# A nanobody interface on chorismate mutase

## Sequences and site

Target, chorismate mutase (possibly a single domain of the protein): MPDDIGVISMVTKAVRGAIKVEDNRAMLIQEASIRLMKELITRNSIAEMDVVSIIFSITKDLTRLNPATSLRSIGFHEIPLFCVQEAFIEGQHSRIIRVLLTFNADEEKTPQPVYLNGAEILRPDLTA

Starting binder, a 120-residue nanobody: QVQLQESGGGLVQAGGSLRLSCAASGSISDALSLDWDRQAPGKQRELVATIYKNGDTSYADSVKGRFTISRDNAKNTVYLQMNSLKPEDTAVYYCNAFIKDPGGRWRTYWGQGTQVTVSS

Predicted starting complex, target first:
């Protein structure tokens, strides 16, 4: 029993991200979705076996491609992928893909969110 | 585990062409994306071109229409054909690969870079 290493302290965590898409075109939605996911995975050192689920939301002005389809098309076959339409609120920012990635990690892991290509305005409190 | 080595850089006059190659020590057929990035002195590294596992490509606006990324999975090599070169294209060019390893981890591998210098 490894009493001094907390190797058994795996817990479920979640990390959020978002990216603004330049225009409602399938290629741009695909590019943005994959870029966002690559950055989330890399910044958080996430292994495929540890991913529980990936849930995307898209604003209603993004209609040409489903982000989940984009990930599946390049090899994300083993992970539950889901996409919903972002709730419409008047004054909301346009052309945003958001993601919630749920994964198992060491209890001490601090998830690092990712906001790209103008989506930084969604989290001005992060001030970077 | 995967080692990437760029080649094909050099000195070229504006308007000229170069073809960069990036040889991988292992298979790239399962790479989710293969990128070319570049870094000019004193500037941040920037993404130039990407080819995805599904065959789709994307390009930075500054190179669109002039550069073409491609790959040859049988040779484990990714290419960047650079036409109509401008002095602003002067940089060290790096390839990188985003690959799921046999243990299920996504890994990014980088090459060492190759210098491209475009004289006016």
């Amino acid at each position: 029993m490894p009493d001094d290493i907390g190797v058994i302290s795996m817990v479920t965590k979640a990390v959020r991200g978002a990216i603004k898409v330049e225009d409602n075109r399938a290629m741009l939605i695909q590019e943005a979705s994959i870029r966002l996911m690559k950055e989330l995975i890399t910044r958080n050192s996430i292994a495929e076996m540890d991913v529980v689920s990936i849930i995307f939301s898209i604003t209603k002005d993004l209609t040409r491609l489903n982000p989940a389809t984009s990930l599946r098309s390049i090899g994300f076959h083993e992970i539950p992928l889901f996409c919903v339409q972002e709730a419409f609120i008047e004054g909301q920012h346009s052309r945003i893909i958001r993601v919630l990635l749920t994964f198992n990690a060491d209890e001490e892991k601090t998830p690092q969110p990712v906001y790209l290509n103008g989506a930084e305005i969604l989290r001005p409190d992060l001030t970077a | 585990q995967v080692q990437l080595q760029e080649s094909g850089g050099g000195l070229v006059q504006a308007g000229g062409s170069l073809r960069l190659s990036c040889a991988a020590s292992g298979s790239i057929s399962d790479a989710l994306s293969l990128d070319w990035d570049r870094q000019a002195p004193g500037k941040q590294r920037e993404l130039v071109a990407t080819i995805y596992k599904n065959g789709d490509t994307s390009y930075a606006d500054s190179v669109k229409g002039r550069f073409t990324i491609s790959r040859d999975n049988a040779k484990n090599t990714v290419y960047l054909q650079m036409n109509s070169l401008k002095p602003e294209d002067t940089a060290v060019y790096y390839c990188n690969a985003f690959i799921k390893d046999p243990g299920g981890r996504w890994r990014t591998y980088w090459g060492q870079g190759t210098q491209v210098t475009v004289s006016s």

Residues were numbered sequentially along each chain, without an antibody numbering scheme. Target residues are labelled as such, and all others belong to the binder.

The site spanned helices and loops. On the target, helical residues M27, Q30, E31, I34, K38, I41, S73 and I74 lay beside a loop stretch from S45 to V51 and the loop residues F76 and I79. All structures and outcomes here came from a predictive model rather than experiment, and real binding may differ. Each trial was made on, and compared with, the best design up to that point, called the template.

## CDR1 and CDR2 against the target helices

Trial 1 made the CDR1 change S33->T, where serine had only grazed target K38. Predicted affinity was higher, and the variant became the template. T33 formed a hydrogen bond to that lysine, although W106 lost some packing elsewhere. Threonine's extra methyl group may have held the hydroxyl in a better orientation for the bond.

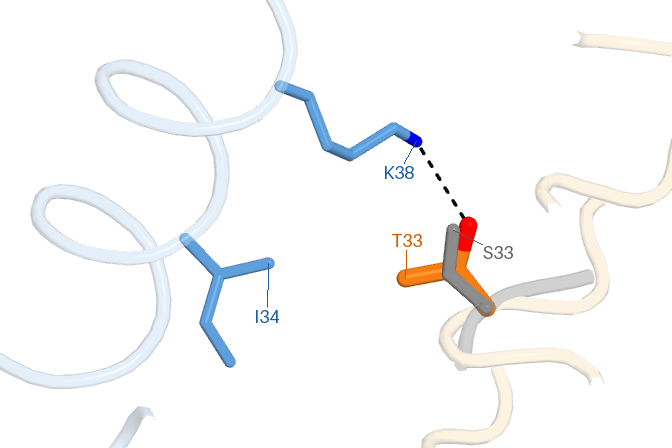
S33->T beside target I34 and K38, with the old side chain in gray, the new one in orange and target residues in blue. Only one of the repeated predictions is pictured each time, with dashes for its possible hydrogen bonds; a bond that most other predictions lack is treated as absent in the text.

In trial 2, S58->Y replaced a CDR2 serine that rested against target E31. The calculation favored it, and it was carried forward. Y58 kept the contact, while framework L47 also came to rest on target E31 and Y52 reached target Q30. The broad ring probably covered more of the helix face than serine could.

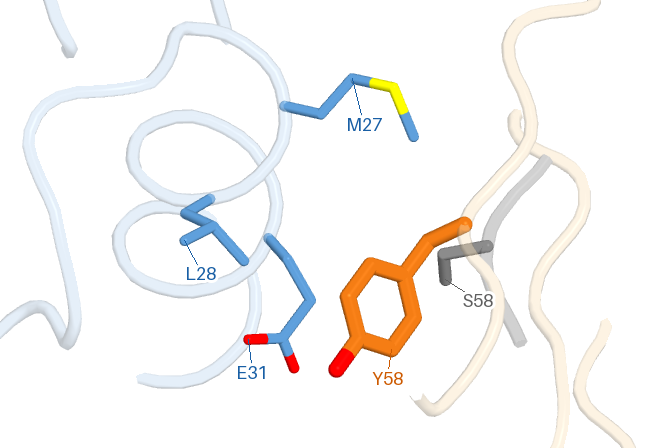
S58->Y with target M27, L28 and E31.

Trial 3 tested N54->W, at an asparagine that lay against target S73 and hydrogen-bonded to it. Predicted affinity was lower. The binder shifted, placing W54 against target M27, Q30, E31 and I34, with a hydrogen bond to the glutamate, and Y52 lost its hold on target Q30 and I74. The indole was probably too large for the original position, and its new contacts apparently did not repay those lost.

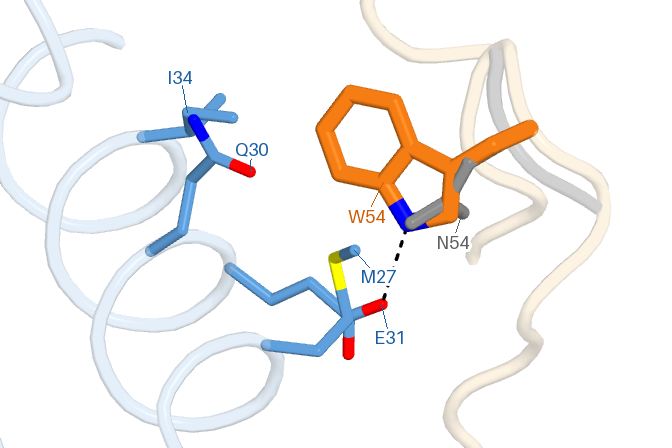
N54->W with target M27, Q30, E31 and I34, the old binder overlaid on the new pose.

## CDR3 along the target loop

The arginine changed in trial 4, R105->T, had hydrogen-bonded to the backbone of target S45 and packed against target A47. Predicted affinity was essentially unchanged, so the template stood. T105 lacked the bond and only brushed the alanine, suggesting that the arginine's contacts were worth little.

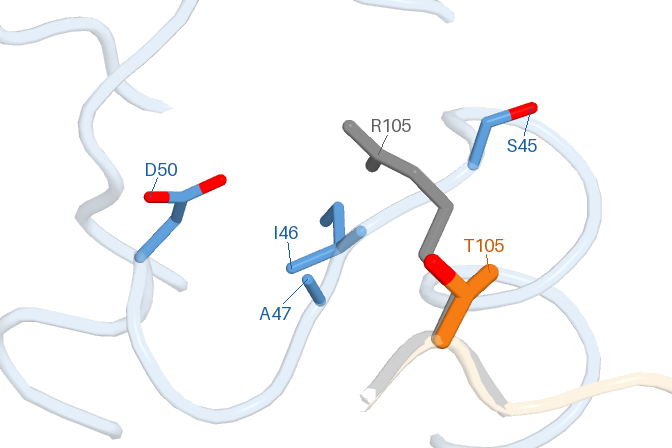
R105->T with target S45, I46, A47 and D50.

Trial 5 combined F98->L/R105->V/W106->F. Besides the arginine contacts just described, F98 had lain against target K38 and I41, and W106 against target I41, E48, F76 and I79. The calculation showed no real preference, and the set was not adopted. L98 retained target K38, and V105 touched target S45 and A47. F106 kept the tryptophan's partners except target I79 and added a backbone hydrogen bond with target I46. Smaller hydrophobic side chains thus seemed acceptable here, though gains and losses may have cancelled.

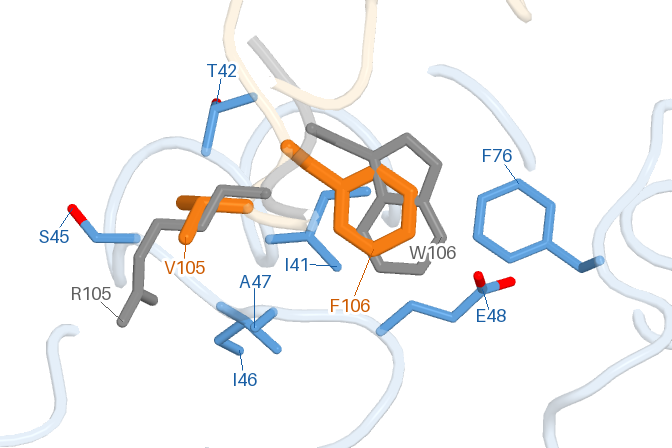
W106->F and R105->V with target I41, S45, I46, A47, E48 and F76.

## Positions across CDR2 and CDR3

Trial 6 introduced Y52->S/N54->Y/F98->I. Y52 had covered target Q30, I34 and I74, N54 had bonded to target S73, and F98 had touched target K38 and I41. The combination was strongly disfavored by the calculation. The model could not place this binder reliably, so no new contacts could be read. Removing the ring at 52 while adding bulk at 54 may have spoiled the fit of CDR2, but the changes could not be weighed separately.

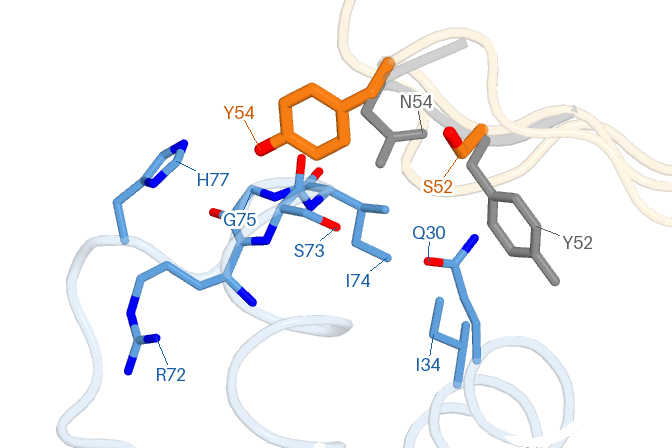
Y52->S and N54->Y near target Q30, I34, S73 and I74, the variant overlaid on the template's pose.

In trial 7, R107->K altered a CDR3 residue with no persistent contact to the target. Predicted affinity stayed about level, and the template was retained. The lysine found no lasting partner either, as might be expected for a charge-preserving swap away from the interface.

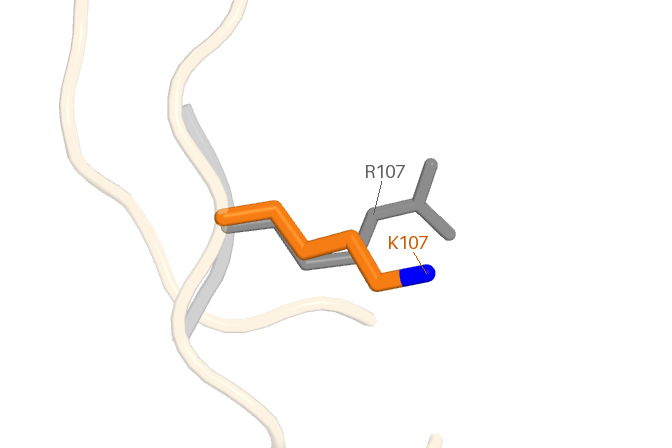
R107->K, with no target residue near enough to be drawn.

Trial 8 joined Y52->K/Y58->K/G104->F. Y52 had packed against target Q30, I34 and I74, Y58 against target E31, and the backbone of G104 had bonded to that of target E48. Predicted affinity was much lower. K52 hydrogen-bonded to target Q30 and S73 but left target I34, K58 lay along target M27 and E31, and F104 lost the backbone bond. N54 also lost its bond to target S73. Flexible, charged lysines were plausibly poor substitutes for aromatic rings, although the glycine change may have contributed as well.

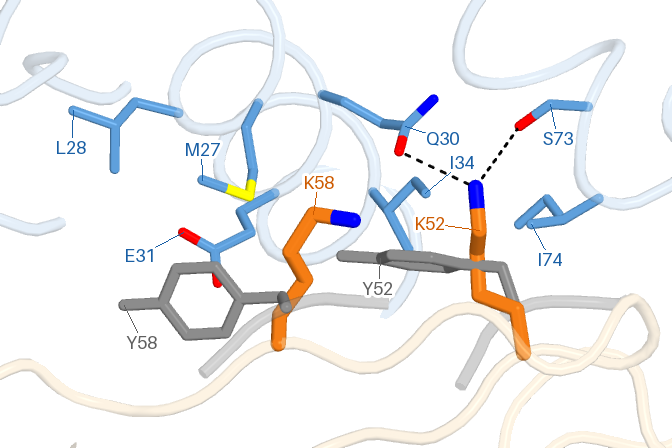
Y52->K and Y58->K with target M27, Q30, E31, I34, S73 and I74.

With R105->I, trial 9 returned to the arginine that contacted target S45 and A47. The change was neither favored nor disfavored by the calculation and was set aside. I105 packed against the alanine without the hydrogen bond. Together with the threonine result, this implied that the position needed neither length nor charge.

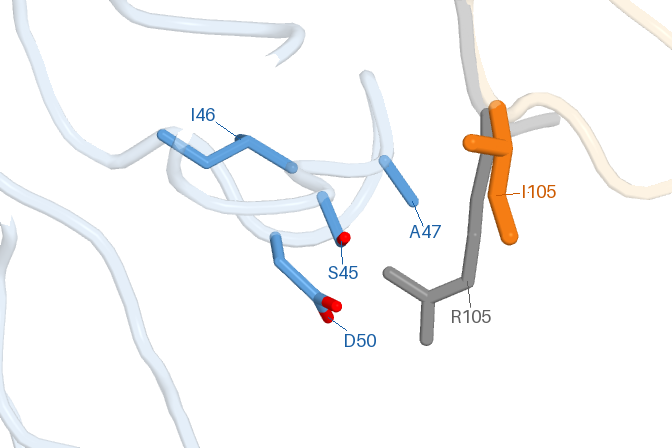
R105->I with target S45, I46, A47 and D50.

Trial 10 comprised K53->D/N54->R/G104->W, at residues that had engaged target I74, S73 and the E48 backbone, respectively. A large drop in predicted affinity followed. D53 and R54 made only glancing contact, and L32 came away from target F76, whereas W104 preserved the backbone bond and packed against target E48. The loosening around target S73 and I74 was a likely cause, though no single change was isolated.

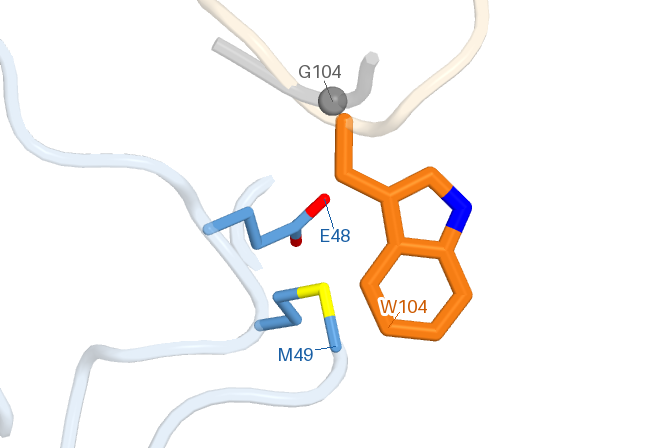
G104->W with target E48 and M49.

Trial 11, K100->V, replaced a lysine that lay along target E48 and formed a salt bridge with it. The calculation disfavored the variant. Valine scarcely reached the glutamate, and D56 lost its hydrogen bond to target Q30. A short, neutral side chain could not pair with the carboxylate, which probably explained the loss.

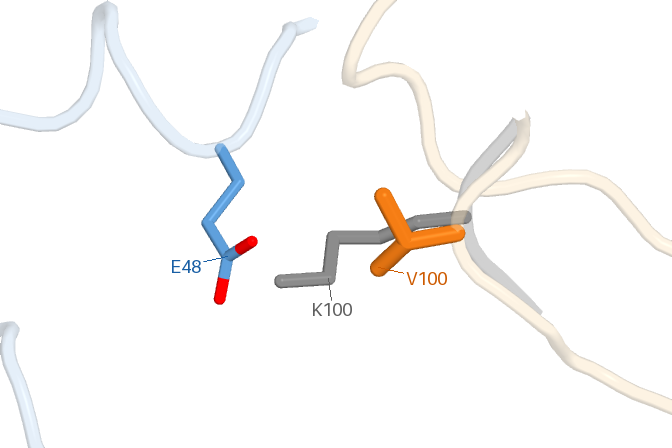
K100->V with target E48.

## CDR2 and the surroundings of target K38

Trial 12 made the CDR2 changes K53->L/D56->T/T57->I. K53 had rested on target I74, D56 had hydrogen-bonded to target Q30, and T57 had skimmed target M27. Predicted affinity rose, and all three entered the template. L53 stayed on the isoleucine, T56 kept the hydrogen bond while adding packing against target M27, and I57 remained peripheral. Less charge beside hydrophobic target residues may have lowered the cost of shedding water, but the credit belonged to the set as a whole.

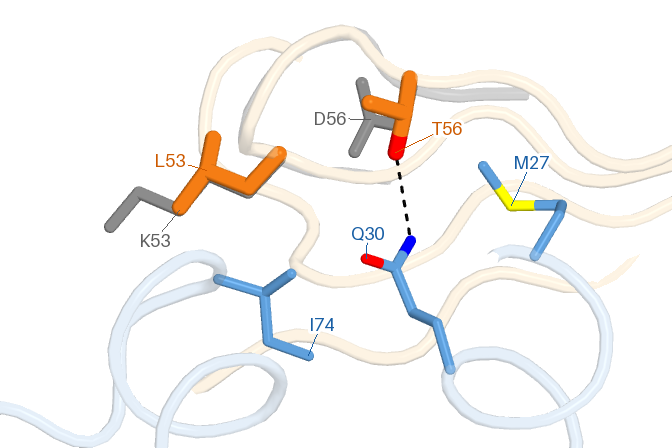
D56->T and K53->L with target M27, Q30 and I74.

In trial 13, F98->Y added a hydroxyl to a ring that packed against target K38. This was heavily disfavored by the calculation. Y98 still touched the lysine, while N54 lost packing on target S73 and W106 on target I46 and A47. These modest differences did not explain so large an effect. The hydroxyl may have lacked room or a partner near the hydrophobic target residues I41 and F76.

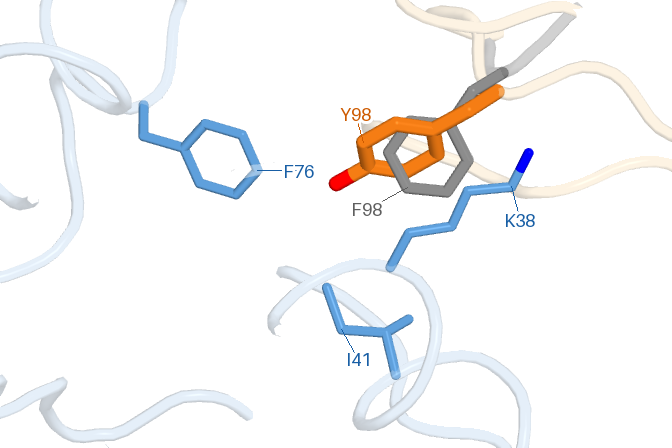
F98->Y with target K38, I41 and F76.

Trial 14 examined Y58->N, at a ring that by then covered both target M27 and E31. The variant had lower predicted affinity. N58 touched the methionine and hydrogen-bonded to its backbone but left the glutamate, and N54 and T56 lost contacts as well. As with the original serine, a small polar residue seemed unable to match the ring's coverage.

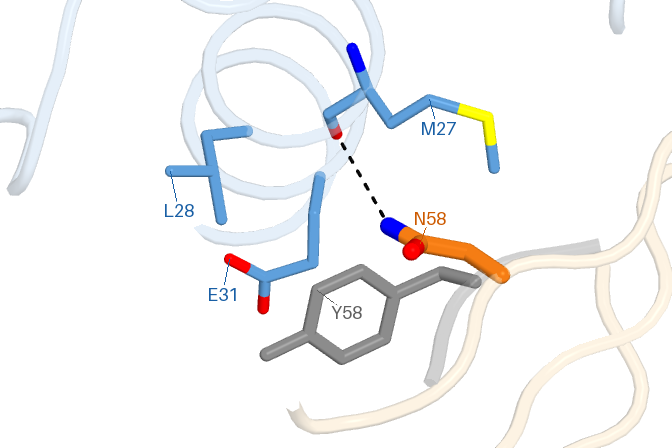
Y58->N with target M27, L28 and E31.

Trial 15 brought together D35->N/Y58->G/G104->A. D35 had formed a salt bridge with target K38, Y58 had covered target M27 and E31, and G104 had bonded to the target E48 backbone. Predicted affinity fell steeply. N35 and G58 were left with marginal contact and T33 lost its bond to target K38, while A104 kept the backbone bond. Losing both the charge pair and the ring was a plausible cause, with their shares unresolved.

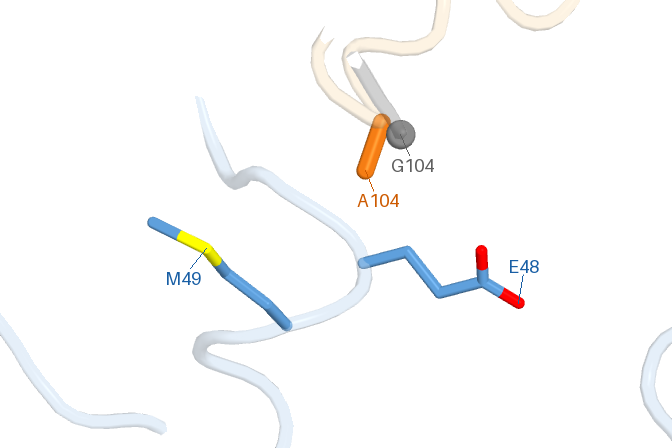
G104->A with target E48 and M49.

The changes in trial 16 were L32->I/F98->N/T108->I. L32 had packed against target I74 and F76, F98 against target K38, and T108 had lightly touched target T42. The set was disfavored by the calculation. I108 gained packing on the threonine and N98 stayed by the lysine, but I32 no longer reached target F76, and N54 lost its bond to target S73. Poorer hydrophobic cover from positions 32 and 98 together may have outweighed the added contact.

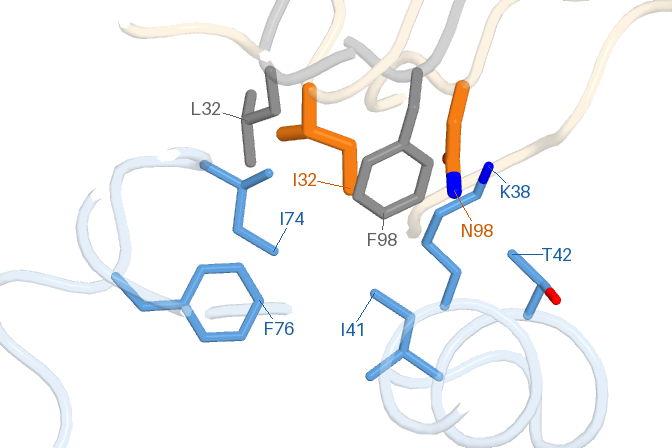
L32->I and F98->N with target K38, I41, T42, I74 and F76.

Trial 17 tested N54->Y alone, where asparagine bonded to target S73 and packed against target S73 and I74. Predicted affinity was far lower. The binder moved, leaving Y54 with little contact and separating T33 from target K38 and Y52 from target I74. As with tryptophan, a large ring apparently could not be accommodated in the original pose.

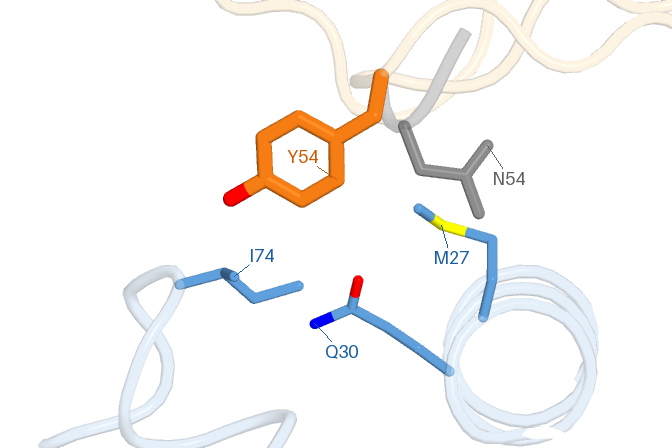
N54->Y with target M27, Q30 and I74, the old binder overlaid on the new pose.

## The resulting complex

The best design was the template from trial 12, carrying S33->T/K53->L/D56->T/T57->I/S58->Y. Its predicted affinity was much higher than that of the starting nanobody, and its interface was modelled with confidence.

Final sequence: QVQLQESGGGLVQAGGSLRLSCAASGSISDALTLDWDRQAPGKQRELVATIYLNGTIYYADSVKGRFTISRDNAKNTVYLQMNSLKPEDTAVYYCNAFIKDPGGRWRTYWGQGTQVTVSS

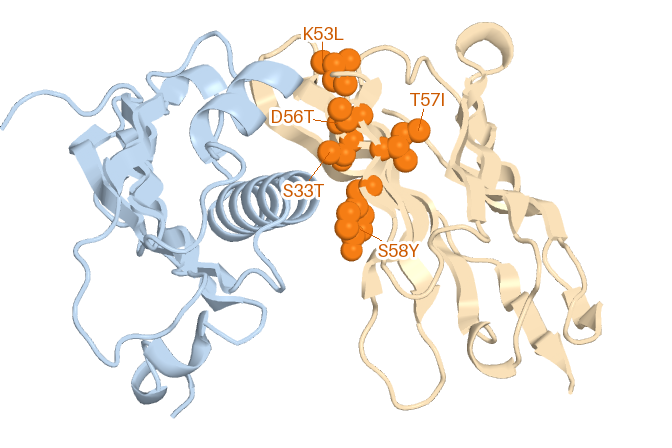
The whole final complex, with the target in pale blue, the binder in pale orange and side chains that differ from the start as orange spheres.

## What the target wanted from a binder

Along the helices, the predictions favored tyrosine at 58 over target M27 and E31, threonine at 33 bonded to target K38, and a compact asparagine at 54 against target S73. They also favored L53, T56 and I57 as a group. Y52 on target Q30, I34 and I74, L32 on target I74 and F76, and D35 paired with target K38 all appeared worth keeping, although each was changed only alongside other residues.

In CDR3, the calculation favored a long, positive side chain at 100 for target E48 and phenylalanine over tyrosine at 98. W106 spread across the hydrophobic patch that included target I41, F76 and I79. Leucine at 98 and phenylalanine at 106 were tolerated within one combination, position 105 accepted varied side chains, and 107 accepted lysine.

The predictions argued against large aromatic residues at 54, a ring hydroxyl at 98, small residues at 58 and loss of the lysine at 100. Every variant that replaced G104 was strongly disfavored, but each carried other changes, so keeping the glycine was a precaution rather than a demonstrated need.